Biochemist: An arginine on a strand of the target, prephenate dehydratase from Alteromonadales, faces an aspartate in a loop of our 65-residue minibinder.

The target sequence is MLTIATLGPKDTFSDLATKRYIQAIQAKQPVQTADIKYYGTLTQTFQAVGKECQLGVLPIENLSEGYVQVVLDQLLDTKLSVISELLLPIQFSFAGFCEEMSDLTDLYVQFVAHGQCAEFINSLEGVKIHNTQSNIESLVLAKKHGKNAGAIIPQHALAHAQDANIINNDVTNYANNQTRFLVLSETPQARIADKEYKTTLVVNNKQDCPGVLGNIVSAFALQKVNLTSIMSRPTRSQIGNYHFFIDIDGHQEDQHIATALAEIQSSYDVTVIGSYIKALN

The starting binder is SVTLDDLAALLDDAVRGGRDASIRIFDDFVIVTIKLNDDYTLILEFEKRDGRFSLERVRISRRER

Predicted structure:
């Protein structure tokens, strides 16, 4: 029985990511059971790992909105290890209870989803937009309003809108909109031979100077290490210090990666947060 | 078209200017984000070919309040 912390409530994107992670585990270990614990904030979710729960699934970056600052800040001083990652497409659908789109007068959309579907919403003429507090509220209010209404809901929630007359499966602004989640554990996973790995690390500069990230990129390039993500953040606590969260293809024990990290460490502080098997899906 | 070194220089400038920024590199595209202020994030989408990146889309994402 694995106990897994995630941001609640049920039917959020965090819940979907967590369920996909459980499915991936069960595909390899079909008898493995899991219990999901839902937390009200990202900080509570993070802090539950290694206390109330064995694992946690936490968002780290959304391609439309940038990285998740509160999670990154806690990774700076954590003793937890990254043992997996998940890439979850963020897609919203339109479910209309009108017979024709020309009959639509009222649209219900959760306030965050509104921004991610703004191009679709702005294309609607003569439609009153109602921002709601939840995707469930949007769907409930649209059904209550009836034949002139519709809702924008996550694509995975279309199962709850089977009575809609009109479905547009994807009204999201950008095809590449996705959220990256990390799976955190107190216990690092042992390396498995012949698996493709990714490594997440943090680099802090020791003094303010231009070209720090260029030097890091060059050190990896010299060793032919493929970079997949760079998330940079100025510190709030010390003038001239920066945090660079970097993902690379490979395992920290690979010789060429160890060589690149040693070169970077000659000038900067380097902490490896984890080497883990590359994203599921 | 630009290279990863060009994007790294962009991120260095952003972070030294007090702005959060990121690069995500996929097989065929790259996404760069730069937080302009508390309300707005600049998002650059590049097509990736042979180690070079061609800008395909520029957008601004507004944080909902």
């Amino acid at each position: 029985m694995l106990t897994i912390a995630t941001l609640g409530p049920k039917d959020t994107f965090s819940d979907l990511a967590t369920k996909r992670y459980i499915q991936a585990i069960q595909a390899k270990q079909p008898v493995q059971t899991a219990d999901i614990k839902y937390y009200g904030t990202l900080t509570q979710t993070f802090q539950a790992v290694g206390k109330e729960c064995q694992l946690g699934v936490l968002p780290i970056e959304n391609l439309s909105e940038g990285y998740v600052q509160v999670v990154l800040d806690q990774l700076l001083d954590t003793k937890l290890s990254v043992i997996s990652e998940l890439l979850l497409p963020i897609q919203f659908s339109f479910a209309g209870f009108c017979e024709e789109m020309s009959d639509l007068t009222d649209l219900y959309v959760q306030f965050v989803a509104h921004g991610q579907c703004a191009e679709f919403i702005n294309s609607l003429e003569g439609v009153k937009i109602h921002n709601t507090q939840s995707n469930i509220e949007s769907l409930v209010l649209a059904k209550k309003h009836g034949k002139n209404a519709g809702a924008i809901i996550p694509q995975h929630a279309l199962a709850h809108a089977q009575d809609a007359n009109i479905i547009n499966n994807d009204v999201t602004n950008y095809a590449n909109n996705q959220t990256r989640f990390l799976v955190l554990s107190e216990t690092p996973q042992a390396r498995i031979a012949d698996k493709e790995y990714k490594t997440t690390l943090v680099v802090n500069n020791k003094q303010d100077c231009p070209g720090v990230l260029g030097n890091i990129v060059s050190a990896f390039a010299l060793q032919k290490v493929n970079l997949t993500s760079i998330m940079s953040r100025p510190t709030r606590s010390q003038i001239g210090n920066y945090h660079f969260f970097i993902d690379i293809d490979g395992h920290q024990e690979d010789q060429h990666i160890a060589t690149a990290l040693a070169e970077i460490q000659s000038s900067y502080d380097v902490t490896v947060i984890g080497s883990y098997i590359k994203a599921l899906n | 078209s630009v290279t990863l070194d060009d994007l790294a220089a962009l991120l260095d400038d952003a972070v030294r200017g007090g702005r959060d920024a990121s690069i995500r590199i996929f097989d065929d595209f790259v996404i760069v984000t730069i937080k302009l202020n508390d309300d707005y994030t600049l998002i650059l989408e590049f097509e990736k070919r042979d180690g070079r990146f061609s800008l395909e889309r520029v957008r601004i994402s507004r944080r909902e309040r």

How do they fit together?

Structural biologist: That pair is target R233 and binder D20. The binder's first strand runs along target T228 to S232, its helix covers target L213 and V217, and its other strands approach the target loop around L63. Every structure and outcome here is computed, not measured.

Biochemist: The starting binder is our incumbent, then. How does D12F+S61D compare?

Structural biologist: It is far less likely to bind, by the model. In the incumbent, D12 on the helix hydrogen-bonds to the backbone of target L213, and S61 on the fourth strand to that of target S64. Phenylalanine cannot make such a bond, and aspartate cannot donate one. The candidate has no reliable pose, so either loss could matter.

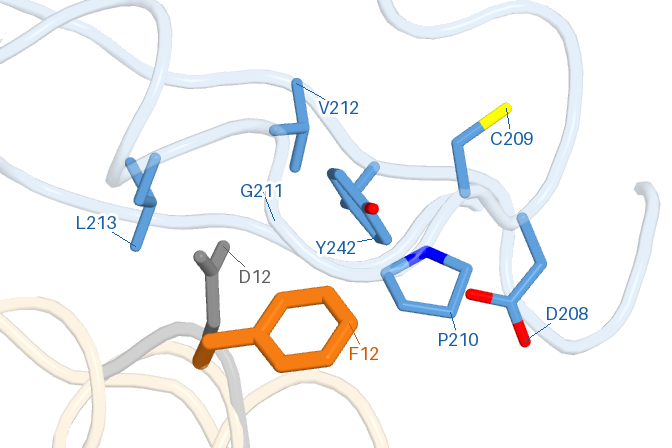
D12F near target G211, V212 and L213, with the old side chain gray, the new one orange and target residues blue. Each close-up shows one of several predicted models, with close polar atoms joined by dashes; a bond that most other predictions lack is treated as absent in the text.

Biochemist: What about L11F+I23L?

Structural biologist: That is predicted to be very harmful, with no dependable placement. Binder L11 on the helix and I23 on the first strand both rest against target I230. The swaps stay hydrophobic, so I suspect shape matters here.

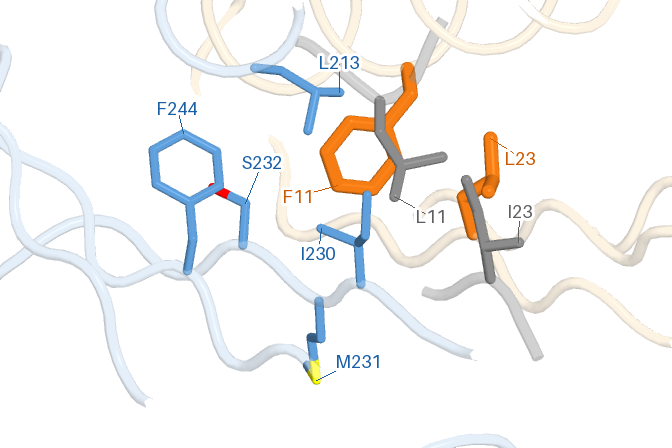
L11F+I23L beside target L213, I230 and F244.

Biochemist: And T33H+R59F?

Structural biologist: The pair is predicted to be harmless, without a gain. On the second strand, T33 only grazes target L63, whereas histidine hydrogen-bonds to the backbone of target L63 and G66. Binder F59 leans on target Y174, as the arginine does. The added bonds bring no net benefit, and the incumbent stays.

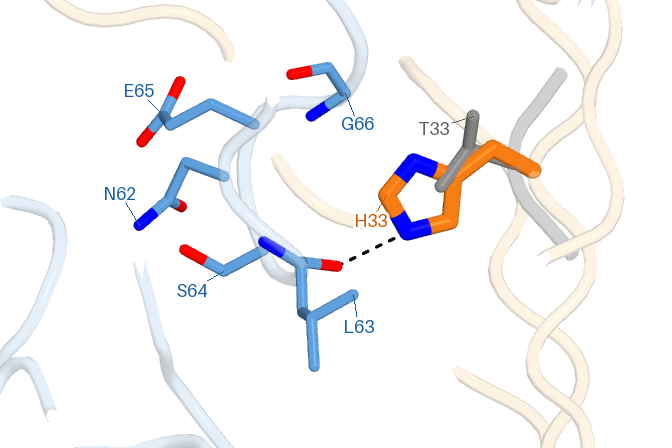
T33H beside the target stretch from N62 to G66.

Biochemist: How does R16E+R24Y fare?

Structural biologist: It is computed to be strongly unfavorable, and the complex is uncertain. The swaps remove salt bridges from helix residue R16 to target D208 and from strand residue R24 to target E61. Glutamate at 16 might also repel D208.

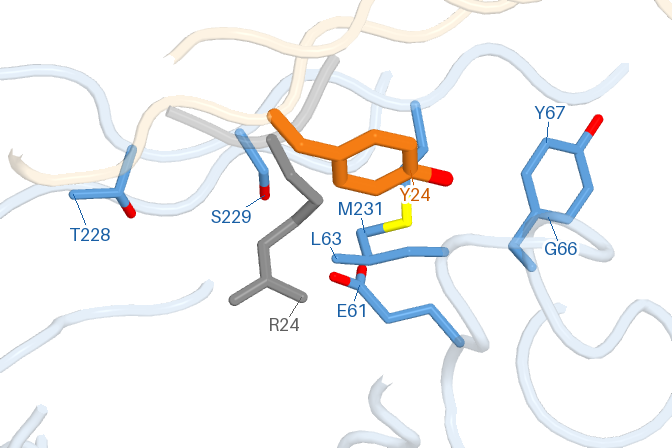
R24Y among target E61, L63, Y67 and M231.

Biochemist: Suppose we take A21F+R24Y.

Structural biologist: That is about as likely to bind as the incumbent, by the model. Binder F21 keeps the backbone pairing with target S232 and reaches L213 and F244. Binder Y24 trades the salt bridge for a hydrogen bond to the backbone of target Y67. Meanwhile, binder L11 loses its contacts and D12 its bond to target L213. Tolerance of Y24 here casts suspicion on R16E in the previous candidate, though F21 may be compensating.

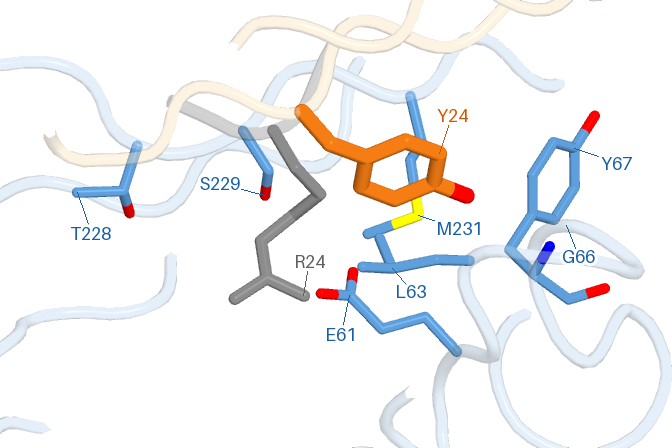
R24Y with target E61, L63, G66, Y67 and M231.

Biochemist: What happens with D20T+S22L?

Structural biologist: It is predicted to be very harmful, and no convincing pose emerges. Binder D20 pairs with target R233 and hydrogen-bonds to Q69, while binder S22 sits against target Y67 and M231. Threonine drops the charge and leucine may crowd its neighbors, but I cannot separate those effects.

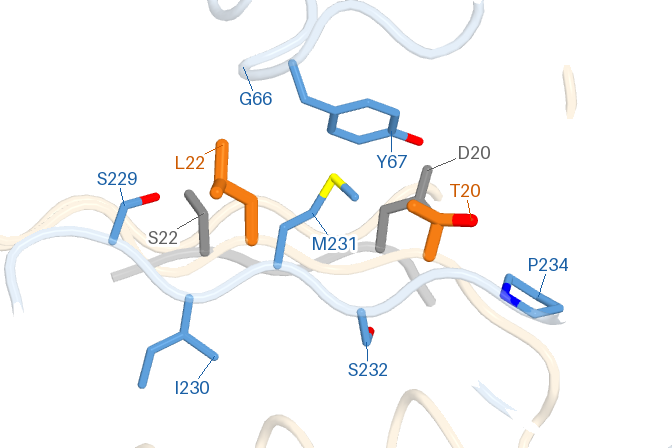
D20T+S22L near target Y67, M231 and S232.

Biochemist: And D12E+I43P?

Structural biologist: Together they are computed to be neutral, so the incumbent stands. The longer acid hydrogen-bonds to the target backbone from G211 to L213, and to Y242. Proline on the third strand gives up the isoleucine's contact with target S64, and binder V15 loses target F244. Gains and losses may cancel.

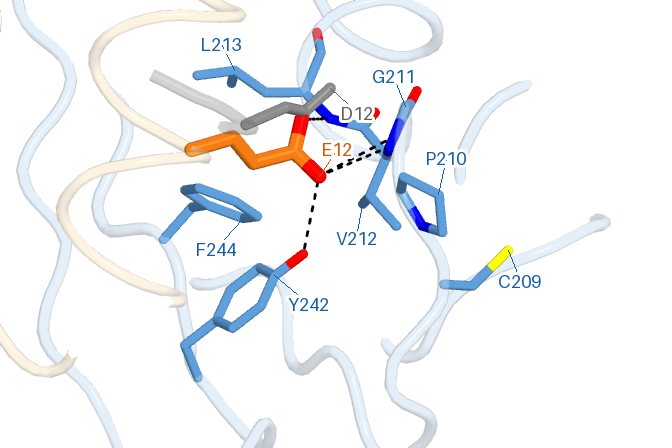
D12E beside target G211, V212, L213 and Y242.

Biochemist: Where does R16F+S22N+E45S land?

Structural biologist: By the model, it is much less likely to bind, with no trustworthy pose. Phenylalanine might cover target P210 and Y242 as R16 does, but it cannot pair with D208. Asparagine enlarges binder position 22 beside target Y67, while binder E45 only brushes target Y174. The lost salt bridge is one plausible cause.

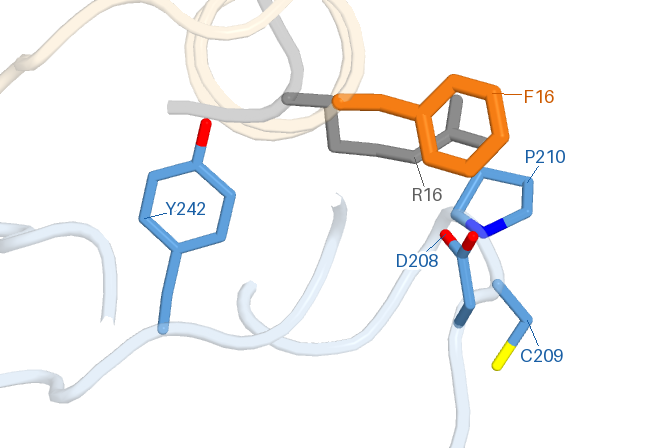
R16F near target D208, P210 and Y242.

Biochemist: What of A21E+R57I?

Structural biologist: The combination is computed to be highly unfavorable and has no secure placement. Binder A21 bonds to target S232 through its backbone, and glutamate could put a charge near hydrophobic L213. On the fourth strand, R57I also removes a salt bridge to target E119.

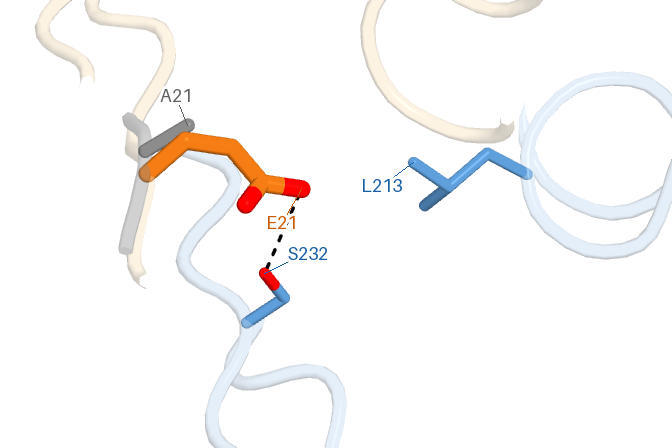
A21E beside target L213 and S232.

Biochemist: How about L11A+E45M?

Structural biologist: It is predicted to be harmful, and its pose is unresolved. Alanine probably leaves a gap where L11 meets target L213 and I230. Binder E45 has little contact to lose, though methionine there could contribute.

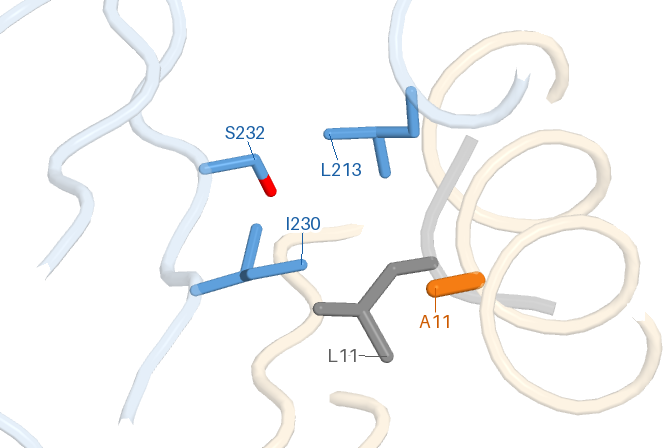
L11A near target L213, I230 and S232.

Biochemist: And F29R+T33H+I60V?

Structural biologist: That is computed to be favorable and becomes the incumbent, carrying all three swaps forward. Binder H33 again hydrogen-bonds to the backbone of target L63. R29 on the second strand gives up the phenylalanine's contact with target N176, position 60 makes no lasting contact before or after, and binder E64 eases off target F111. Since H33 also appears in a neutral candidate, these contacts do not explain the gain.

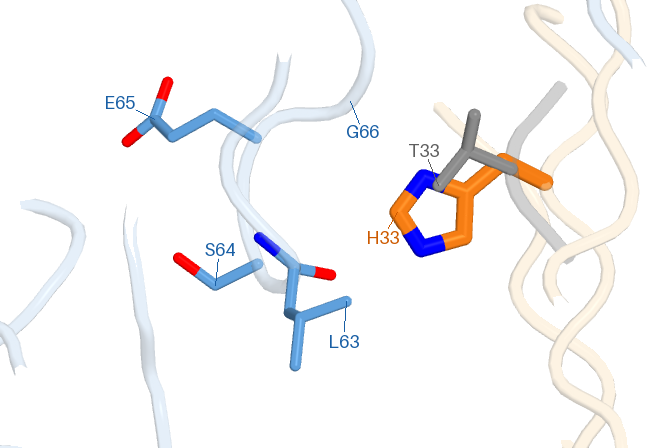
T33H alongside target L63, S64, E65 and G66.

Biochemist: From there, what does V15I+D20P+R24E do?

Structural biologist: It makes the candidate far less likely to bind, by the model, leaving no credible pose. V15 on the helix nestles among target S232, R233, P234, Y242 and F244, where isoleucine may be too large. Proline removes the salt bridge to target R233, and binder E24 would face the like charge of target E61. Any of these could be responsible.

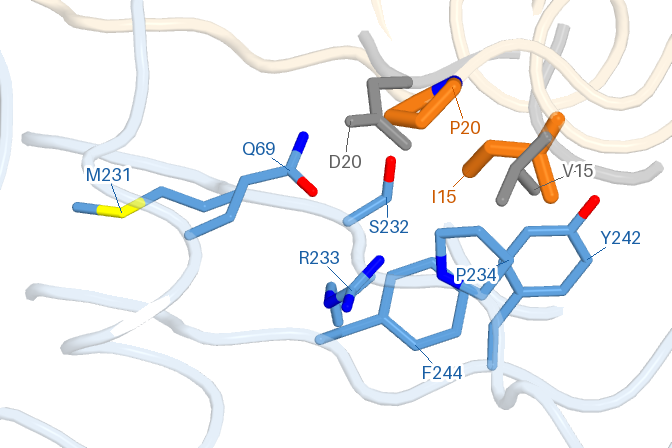
V15I+D20P near target Q69, R233, Y242 and F244.

Biochemist: What about D12F+A21H?

Structural biologist: Those swaps are predicted to be very harmful, with the placement in doubt. Phenylalanine again removes the bond from binder position 12 to target L213. Histidine adds a polar ring beside target S232, though bulk alone is a weak explanation, since F21 is accommodated in another candidate.

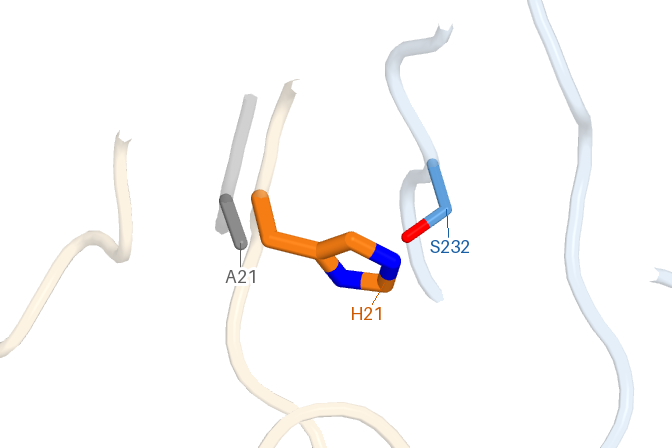
A21H next to target S232.

Biochemist: And T41V+E64S?

Structural biologist: This candidate is more likely to bind, by the model, and takes over as incumbent. On the third strand, V41 touches target E65, where threonine makes no stable contact. In the terminal loop, binder E64 only skims target F111 and G115, while serine hydrogen-bonds to target E65. Removing an acid may ease that approach. Binder I31 and H33 also settle against target L63.

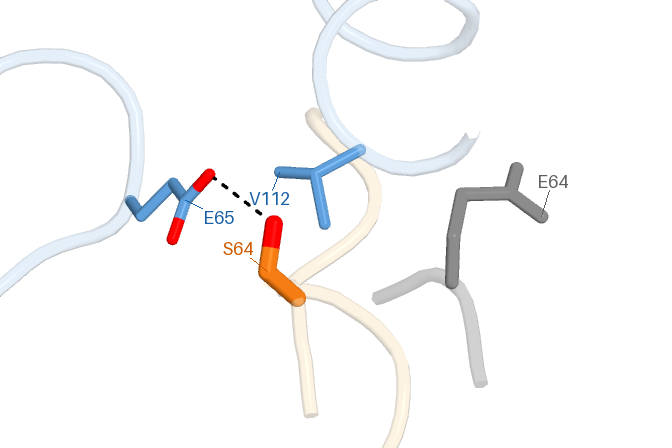
E64S near target E65 and V112, with the old binder laid onto the new pose.

Biochemist: How does I25M+I31V+S64Y compare?

Structural biologist: It is computed to be unfavorable. Binder M25 preserves the first strand's contacts with target L227 and T228, but the shorter V31 loses target L63. Tyrosine lies against target E65 without the serine's hydrogen bond, and binder V41 loses that glutamate too. The weakened hold on this region is a likely cause.

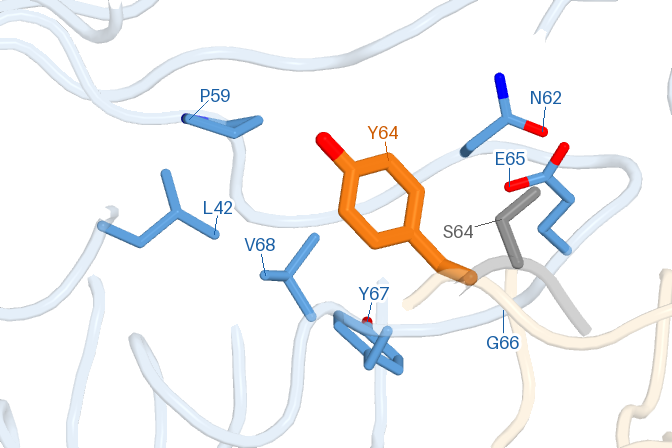
S64Y among target N62, E65, Y67 and V68.

Biochemist: What does R16A+I25L give?

Structural biologist: It is predicted to be severely harmful. Binder L25 keeps the backbone pairing with target T228 and the contact with L227. Alanine, however, loses target D208, C209 and P210 and scarcely reaches Y242, while binder V15 slips from target R233 and P234. I infer that R16 anchors this end of the helix, although I25L is not tested alone.

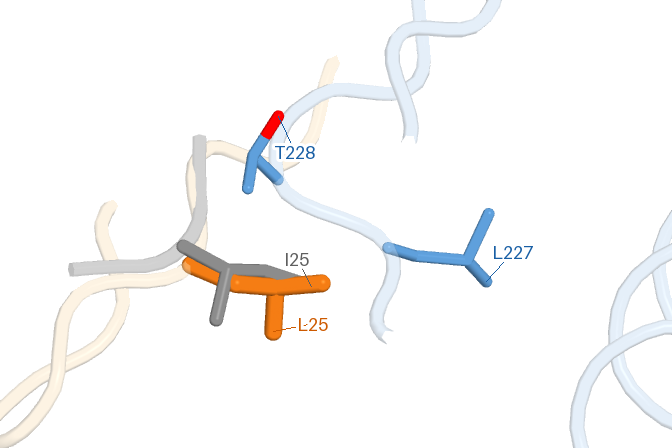
I25L beside target L227 and T228.

Biochemist: And A21S+R65F?

Structural biologist: The pair is predicted to be helpful and becomes the incumbent. Serine keeps the backbone bonds to target S232 and adds one through its hydroxyl. At the binder's tip, R65 has no settled partner, whereas phenylalanine lies against target N62, E65, Y67 and V68. Binder K35 also gains a hydrogen bond to target Q69, and the backbone of binder S64 one to target E65. Both swaps add contacts, so neither takes sole credit.

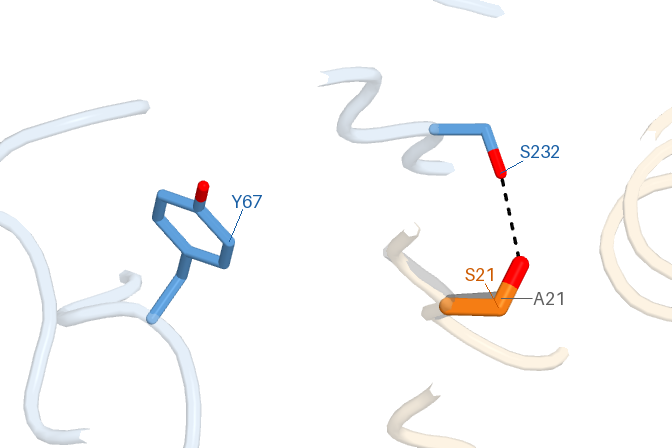
A21S near target Y67 and S232.

Biochemist: Which design comes out best overall?

Structural biologist: The one carrying A21S+F29R+T33H+T41V+I60V+E64S+R65F. Its predicted interface is confident, and it is far more likely to bind than the start, by the model.

Its sequence is SVTLDDLAALLDDAVRGGRDSSIRIFDDRVIVHIKLNDDYVLILEFEKRDGRFSLERVRVSRRSF

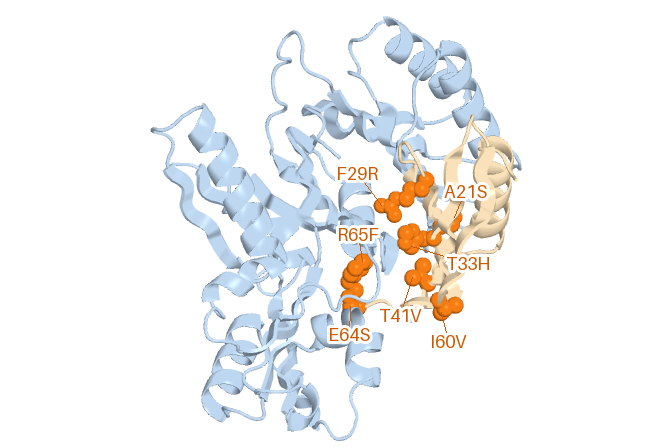
The final complex, with the target pale blue, the binder pale orange and side chains that differ from the start as orange spheres.

Biochemist: So what does this target want from a binder?

Structural biologist: The predictions favor a strand whose positions 21, 23 and 25 pair with the backbone of target S232, I230 and T228. Around it, they favor aliphatic side chains at binder 11, 15 and 23, fitted to target L213, I230 and F244. The polar anchors are an acid at binder 12 for the target backbone near L213, arginine at 16 for target D208, and aspartate at 20 for target R233.

Along target N62 to V68, the preferred binder offers isoleucine at 31, histidine at 33, valine at 41, serine at 64 and phenylalanine at 65. Serine also suits binder 21, beside target S232.

Candidates that replace R16 or D20, put phenylalanine at 12, resize L11, enlarge S22 or place an acid at 21 or 24 are all predicted to fare worse. Those swaps always come with others, so they are patterns to avoid, with individual blame still uncertain.